Interviewer: The target is a trigger factor C-terminal domain-containing protein from Candidatus Saccharibacteria: MEDAGNSFAASDKAMLEHFVDQLIDEKGINKTDRLRAELMEKVSDTVMTEILMNLPDYLLDKINAAYDENTASEELIEGIVRESGIDTETITKNALINFRESFLA

The starting binder is an antibody Fv, numbered sequentially along each chain: VH: EVQLVQSGAEVKKPGSSVKVSCKASGGIFRDFVISWVRQAPGQGLEWMGGIVVASGKANYAQKFQGRVTITADESTSTAYMELSSLRSEDTAVYYCARSLRYPGAQLQSWGQGTLVTVSS VL: NFMLTQPHSVSESPGKTVTISCTRSSGSLERPFLYWYQQRPGSAPTTVIYRGSRRPSGVPDRFSGSIDSSSNSASLTISGLKTEDEADYYCQSYDLTLGIVVFGGGTKLTVL

What does the site look like?

Designer: It is mostly helical. The target's M48, T49, L52 and M53 form a largely nonpolar patch, flanked by acidic residues. Heavy-chain R101 pairs with target E41 and D45, while light-chain arginines meet target D57 and D61. All the structures and binding outcomes here are computed predictions, not measurements.

Interviewer: With the starting design as the baseline, what does light-chain F33I/L96F do?

Designer: Computed binding goes down sharply. In the baseline, light-chain F33 rests against target T49 and M53, and light-chain L96 also meets T49. The mutant cannot be placed reliably on the target, so its contacts offer no explanation, and neither change can be blamed alone.

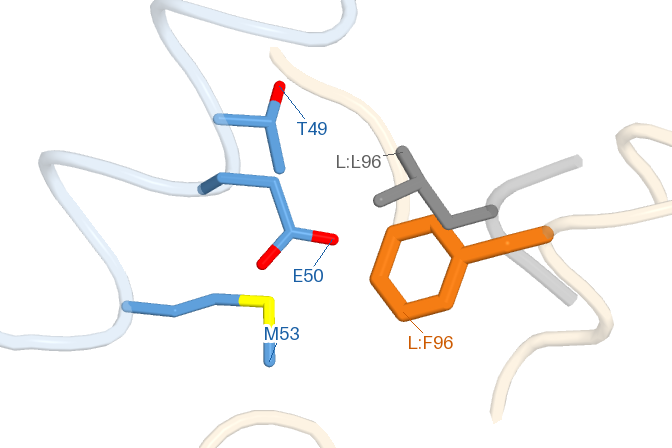
Light-chain L96F, overlaid on the baseline pose near target T49, E50 and M53, with the old side chain gray, the new one orange and target residues blue. These views use one predicted model apiece and draw its polar contacts as dashes; the discussion ignores those that don't recur across predictions.

Interviewer: What about light-chain R31P/T97S?

Designer: It is a poorer predicted binder. Light-chain R31 starts with a salt bridge to target D57, while light-chain T97 only grazes target S102. Proline removes the charge and restricts the backbone, which might disturb CDR-L1, but the mutant's placement is too uncertain to tell.

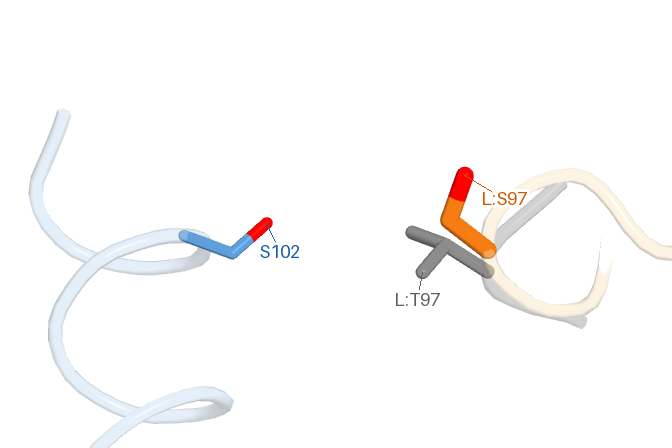
Light-chain T97S, overlaid on the baseline pose beside target S102.

Interviewer: And light-chain R31K/Y50L?

Designer: Computed binding is about level, so the baseline stays. The salt bridge to target D57 goes, as does the hydrogen bond from light-chain framework Y50 to target D61, and neither replacement keeps a steady contact. Heavy-chain S55 gains a hydrogen bond to target E41. Either that compensates or the lost contacts contribute little.

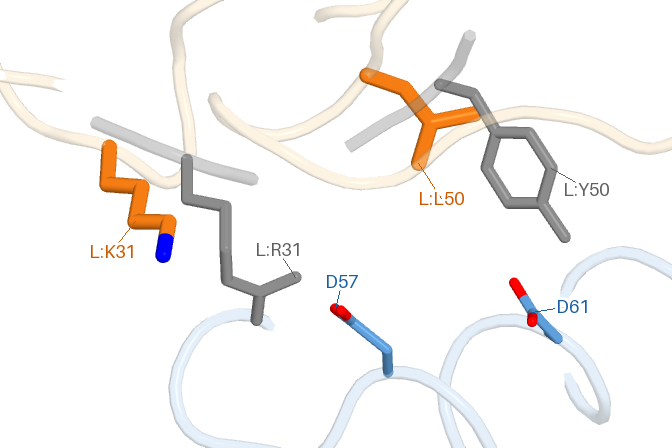
Light-chain R31K/Y50L with target D57 and D61.

Interviewer: Suppose the pairing is light-chain F33S/Y50L.

Designer: That is a predicted loss, with no dependable model of the complex. Serine is too small to cover target T49 and M53 as phenylalanine does. Since Y50L is tolerated in the previous mutant, I suspect the missing ring at light-chain 33, though the pairing doesn't isolate it.

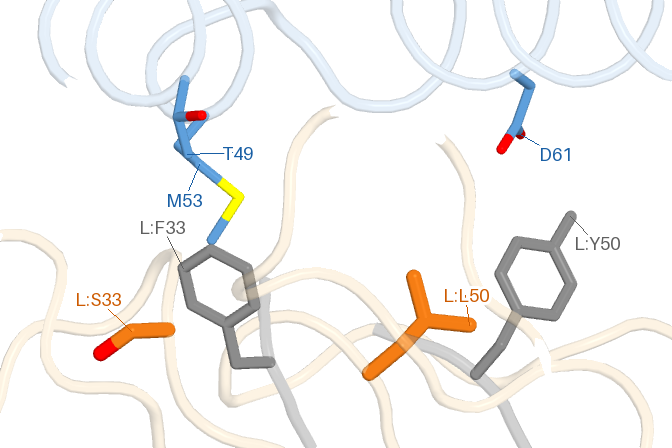
Light-chain F33S/Y50L with target T49, M53 and D61.

Interviewer: How does light-chain R51T/R54K, in CDR-L2, fare?

Designer: It is a much poorer predicted binder. In the baseline, light-chain R51 forms salt bridges with target D57 and D61, hydrogen bonds to the D57 backbone and leans on L60. Light-chain R54 also pairs with D61. Threonine has neither arginine's reach nor its charge, a plausible cost at this acidic patch, but the mutant's own contacts are unresolved.

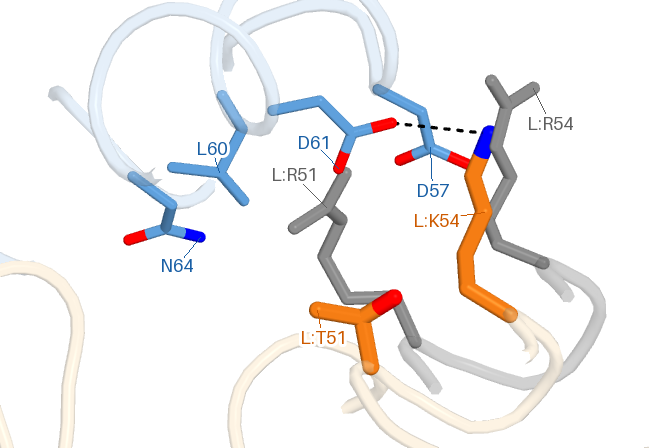
Light-chain R51T/R54K with target D57, L60, D61 and N64.

Interviewer: What happens with light-chain L96N alone?

Designer: Computed binding goes up, and this becomes the baseline. Leucine at this CDR-L3 position simply lies against target T49. Asparagine keeps that contact, adds T46, and hydrogen bonds to the T46 backbone and to E50. A small amide seems to satisfy polar groups that leucine cannot. Elsewhere, heavy-chain S55 bonds to target E41, while light-chain E30 comes close to the like-charged target E50.

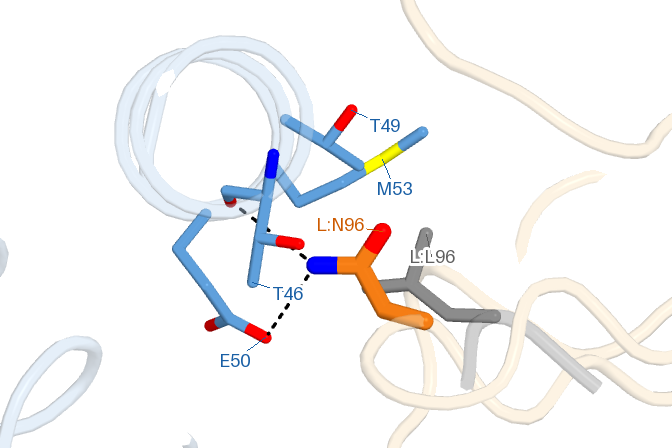
Light-chain L96N with target T46, T49, E50 and M53.

Interviewer: From there, what about heavy-chain K57T/light-chain F33Y?

Designer: It gives a large predicted gain, and both changes carry forward. The tyrosine keeps a ring against target T49 and M53, and its hydroxyl adds a hydrogen bond to E50. In CDR-H2, the lysine hardly reaches target E38, whereas threonine settles against target K42, perhaps helped by the removal of a like charge. Heavy-chain N59 also bonds to K42, though heavy-chain S55 loses its bond to E41. I can't divide the credit between the changes.

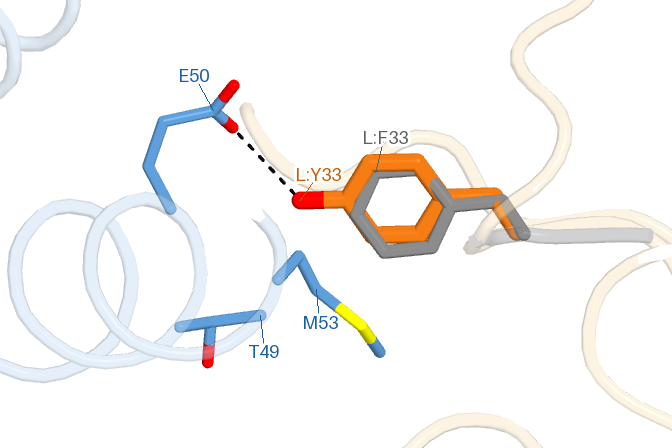
Light-chain F33Y with target T49, E50 and M53.

Interviewer: What if the phenylalanine returns, in light-chain R31N/Y33F?

Designer: Computed binding falls steeply. Phenylalanine retains target M53 but loses T49 and the bond to E50, and asparagine gives up the salt bridge to D57. Light-chain R51 also lets go of target D61 and the D57 backbone, although light-chain R54 gains a bridge to D57. This fits a useful role for the tyrosine hydroxyl without separating it from R31N.

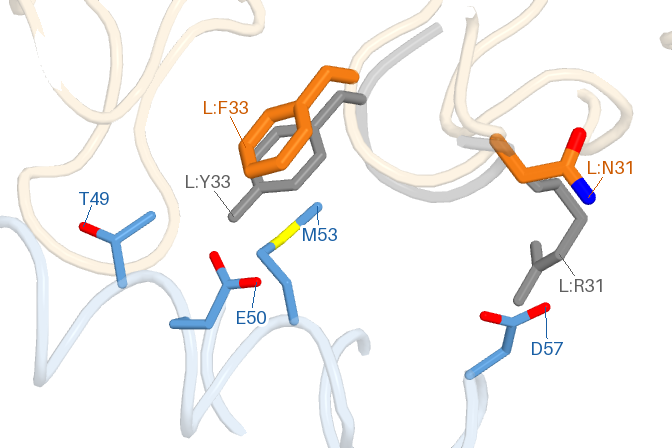
Light-chain R31N/Y33F with target T49, E50, M53 and D57.

Interviewer: And light-chain T97S by itself?

Designer: It is a better predicted binder and the new baseline. Threonine sits against target F99 and S102, while serine merely brushes those residues, T46 and N98. Meanwhile light-chain L98 comes to rest on target S102, and heavy-chain T57 on target E41. Removing a methyl group may let the surrounding interface seat better. It also points to proline as the likelier problem in R31P/T97S.

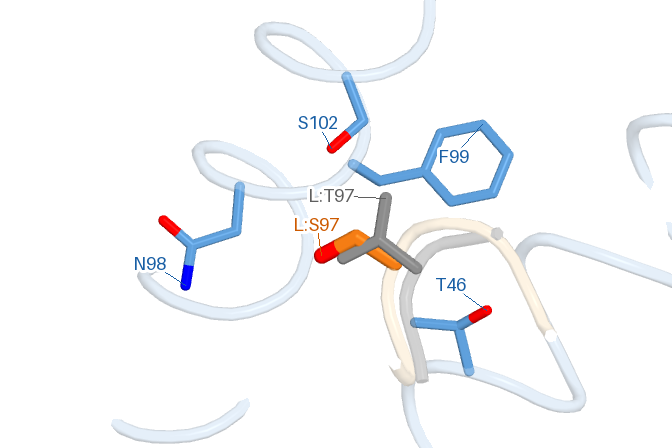
Light-chain T97S with target T46, N98, F99 and S102.

Interviewer: Turning to CDR-H3, what does heavy-chain Y102H do?

Designer: There is no clear predicted difference, so tyrosine stays. Histidine loses the hydrogen bond to target D45, but still lies against M48 and L52 and adds Y67. Covering that nonpolar patch may matter more than the bond.

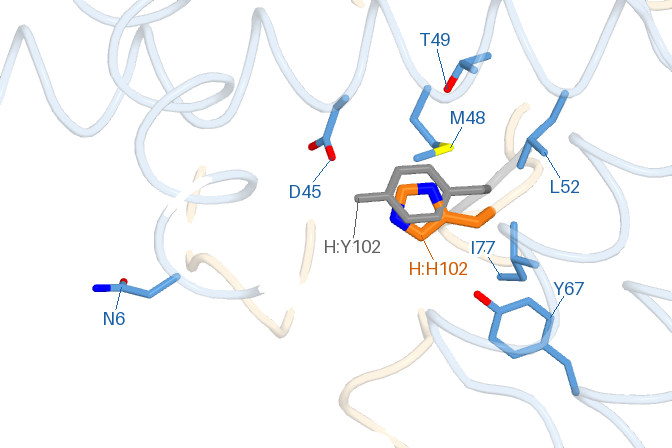
Heavy-chain Y102H with target D45, M48, L52 and Y67.

Interviewer: How about light-chain N96Q?

Designer: That is a large predicted loss. Glutamine keeps contact with target T49 but loses asparagine's hydrogen bonds to T46 and E50. CDR-H2 shifts too, trading packing for hydrogen bonds at target E41 and losing the bond from the heavy-chain A58 backbone to target K42. The amide is the same, so the extra methylene probably puts it out of register.

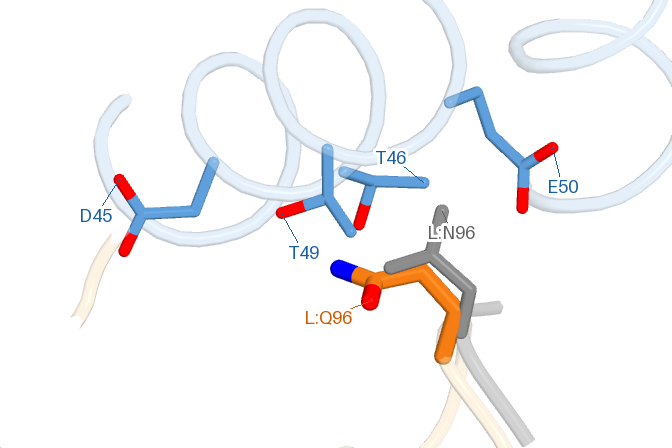
Light-chain N96Q with target D45, T46, T49 and E50.

Interviewer: What comes of heavy-chain R101F/Y102R?

Designer: Computed binding goes down. Heavy-chain R101 bridges to target E41 and D45, whereas phenylalanine only skims Y67. The new arginine at 102 pairs with target D45, meets M48 and bonds through its backbone to T49, but lacks tyrosine's contact with L52. Moving the charge along the loop apparently doesn't replace the original arrangement.

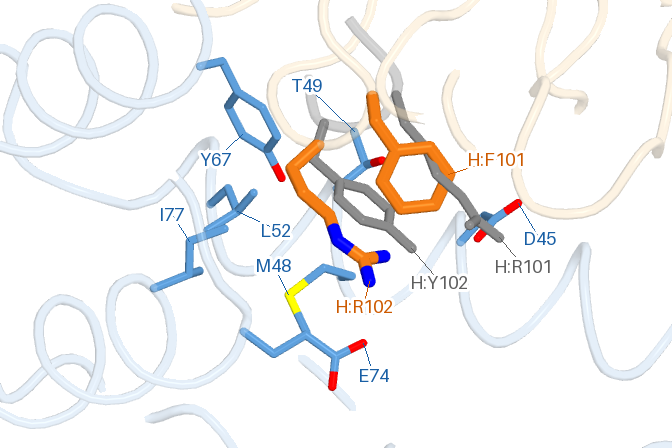
Heavy-chain R101F/Y102R with target D45, M48, T49, L52 and Y67.

Interviewer: And heavy-chain P103A/G104P?

Designer: It is a predicted gain, and both changes join the baseline. Proline at 103 touches target M53 and L60, and alanine there scarcely reaches M53. But proline at 104 meets target T49, where glycine has no lasting contact, and heavy-chain R101 now also presses against target D45. Replacing a flexible glycine may steady a suitable loop shape, though neither change is seen alone.

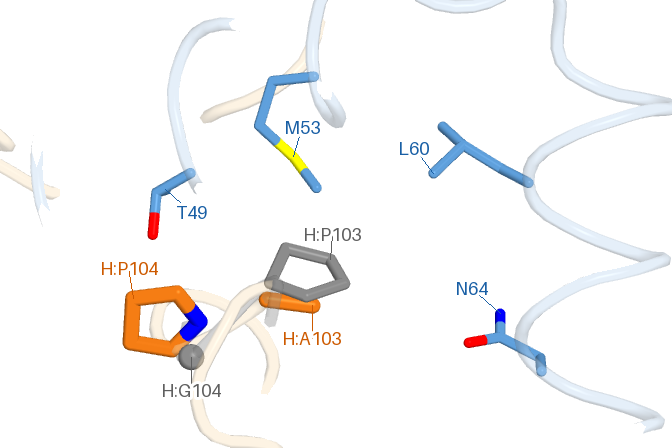
Heavy-chain P103A/G104P with target T49, M53, L60 and N64.

Interviewer: In that loop, what does heavy-chain Y102F do?

Designer: Computed binding is essentially unchanged, and the baseline stands. Here tyrosine lies against target D45, M48 and L52 without a hydrogen bond, and phenylalanine does the same. Together with the histidine mutant, this suggests that the ring does the work.

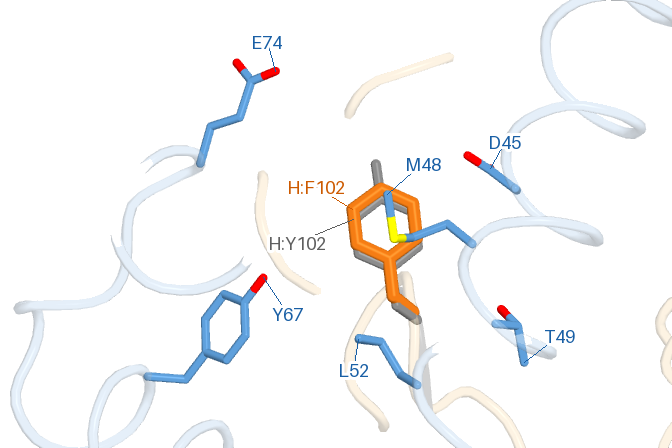
Heavy-chain Y102F with target D45, M48 and L52.

Interviewer: What about heavy-chain L100Y?

Designer: It is a comparable predicted binder, so leucine stays. Leucine contacts target Y67, while tyrosine also reaches N64 and D68 and hydrogen bonds to D68. The contacts don't explain why these additions bring no benefit.

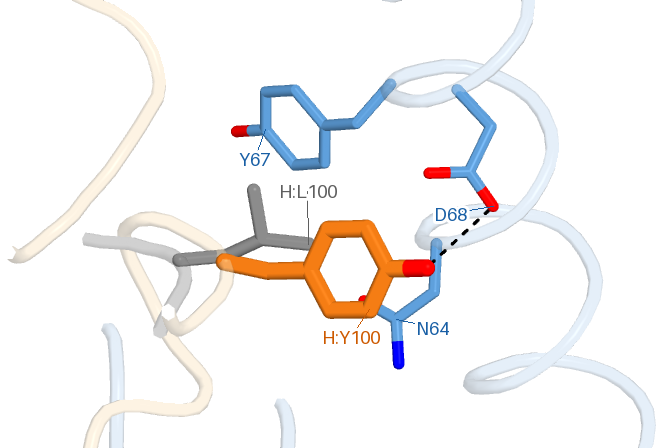
Heavy-chain L100Y with target N64, Y67 and D68.

Interviewer: How does heavy-chain P104Y/light-chain P32I compare?

Designer: It is a poorer predicted binder. Tyrosine loses proline's contact with target T49, while isoleucine still meets M53. Light-chain Y33 also leaves T49, heavy-chain R101 packs less against target D45, and light-chain E30 approaches the like charge of target E50. Light-chain R51 swaps its bridge to target D61 for bonds to the M53 and L55 backbones. Such scattered effects suggest that one or both prolines help position the loops.

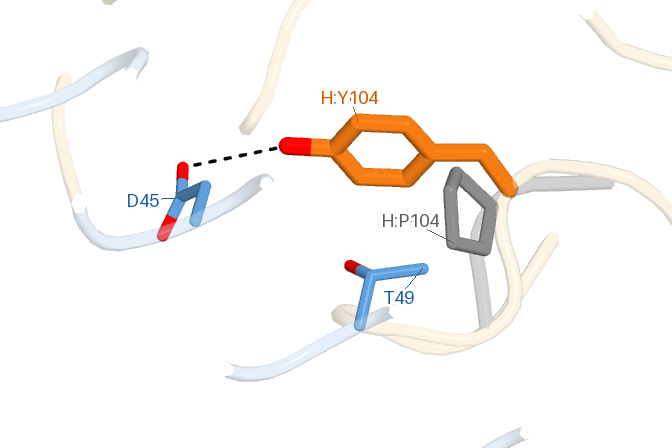
Heavy-chain P104Y with target D45 and T49.

Interviewer: And light-chain Y94F/S97P?

Designer: Computed binding holds about steady, and neither change is kept. Light-chain 94 has no persistent target contact with either ring. Proline at 97 rests on target N98 in place of serine's glancing contacts, so serine's hydroxyl doesn't seem essential.

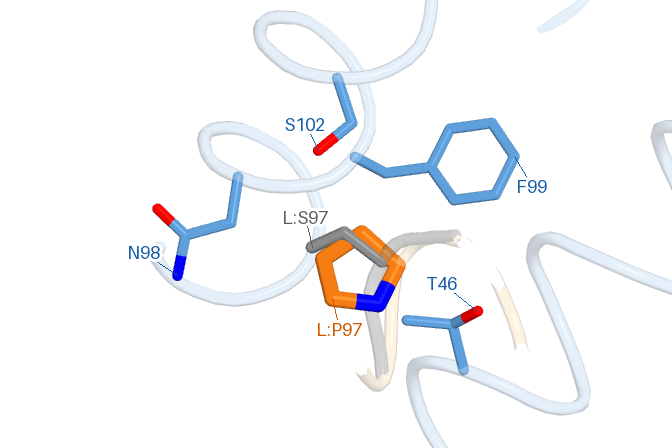
Light-chain S97P with target T46, N98, F99 and S102.

Interviewer: What does light-chain R54K do alone?

Designer: The prediction is about the same, so arginine stays. Lysine remains against target D57 but loses the salt bridge to D61. That tolerance suggests R51T drives the large predicted loss of light-chain R51T/R54K, although the baseline differs.

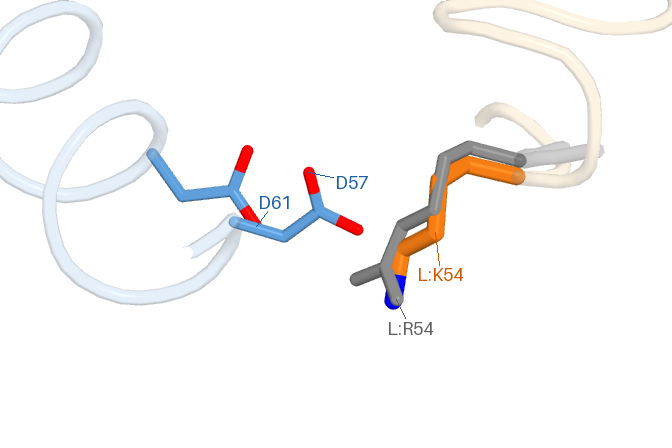
Light-chain R54K with target D57 and D61.

Interviewer: Which design ranks highest overall?

Designer: The one carrying heavy-chain K57T/P103A/G104P and light-chain F33Y/L96N/T97S. It is a far better predicted binder than the start, and its interface is modelled with confidence.

Its sequence is: VH: EVQLVQSGAEVKKPGSSVKVSCKASGGIFRDFVISWVRQAPGQGLEWMGGIVVASGTANYAQKFQGRVTITADESTSTAYMELSSLRSEDTAVYYCARSLRYAPAQLQSWGQGTLVTVSS VL: NFMLTQPHSVSESPGKTVTISCTRSSGSLERPYLYWYQQRPGSAPTTVIYRGSRRPSGVPDRFSGSIDSSSNSASLTISGLKTEDEADYYCQSYDNSLGIVVFGGGTKLTVL

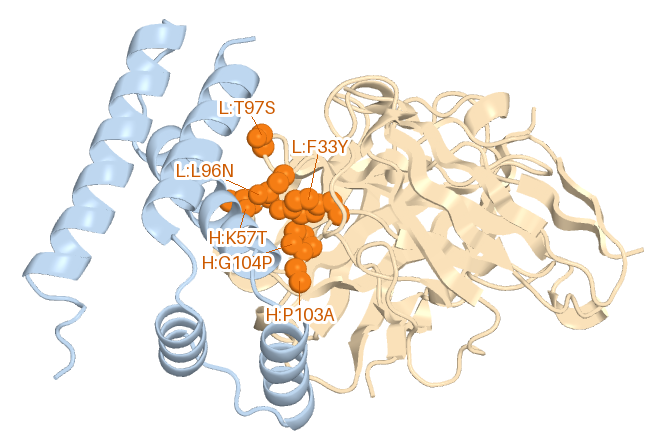
The whole final complex, with the target pale blue, the binder pale orange and side chains that differ from the start as orange spheres.

Interviewer: So what does this target want from a binder?

Designer: The predictions favor close packing combined with well-placed hydrogen bonds around target T46, T49, E50 and M53. That means asparagine at light-chain 96, the clearest preference, and probably tyrosine at light-chain 33. They also favor a ring at heavy-chain 102 over target M48 and L52, and arginines facing the acidic flanks: heavy-chain 101 for E41 and D45, and light-chain 51 for D57 and D61.

Around these, the preferred design has serine at light-chain 97, threonine at heavy-chain 57 beside target K42, and alanine followed by proline at heavy-chain 103 and 104. The support for the arginines, light-chain 33 and these heavy-chain changes comes from paired changes, so it is less direct.

The predictions argue against lengthening light-chain 96, removing the ring at light-chain 33, stripping the charge from those arginines, or replacing the prolines at heavy-chain 104 and light-chain 32 together. Light-chain 54 and heavy-chain 100 look more forgiving: losing a salt bridge at the former or adding a hydrogen bond at the latter leaves computed binding about where it is.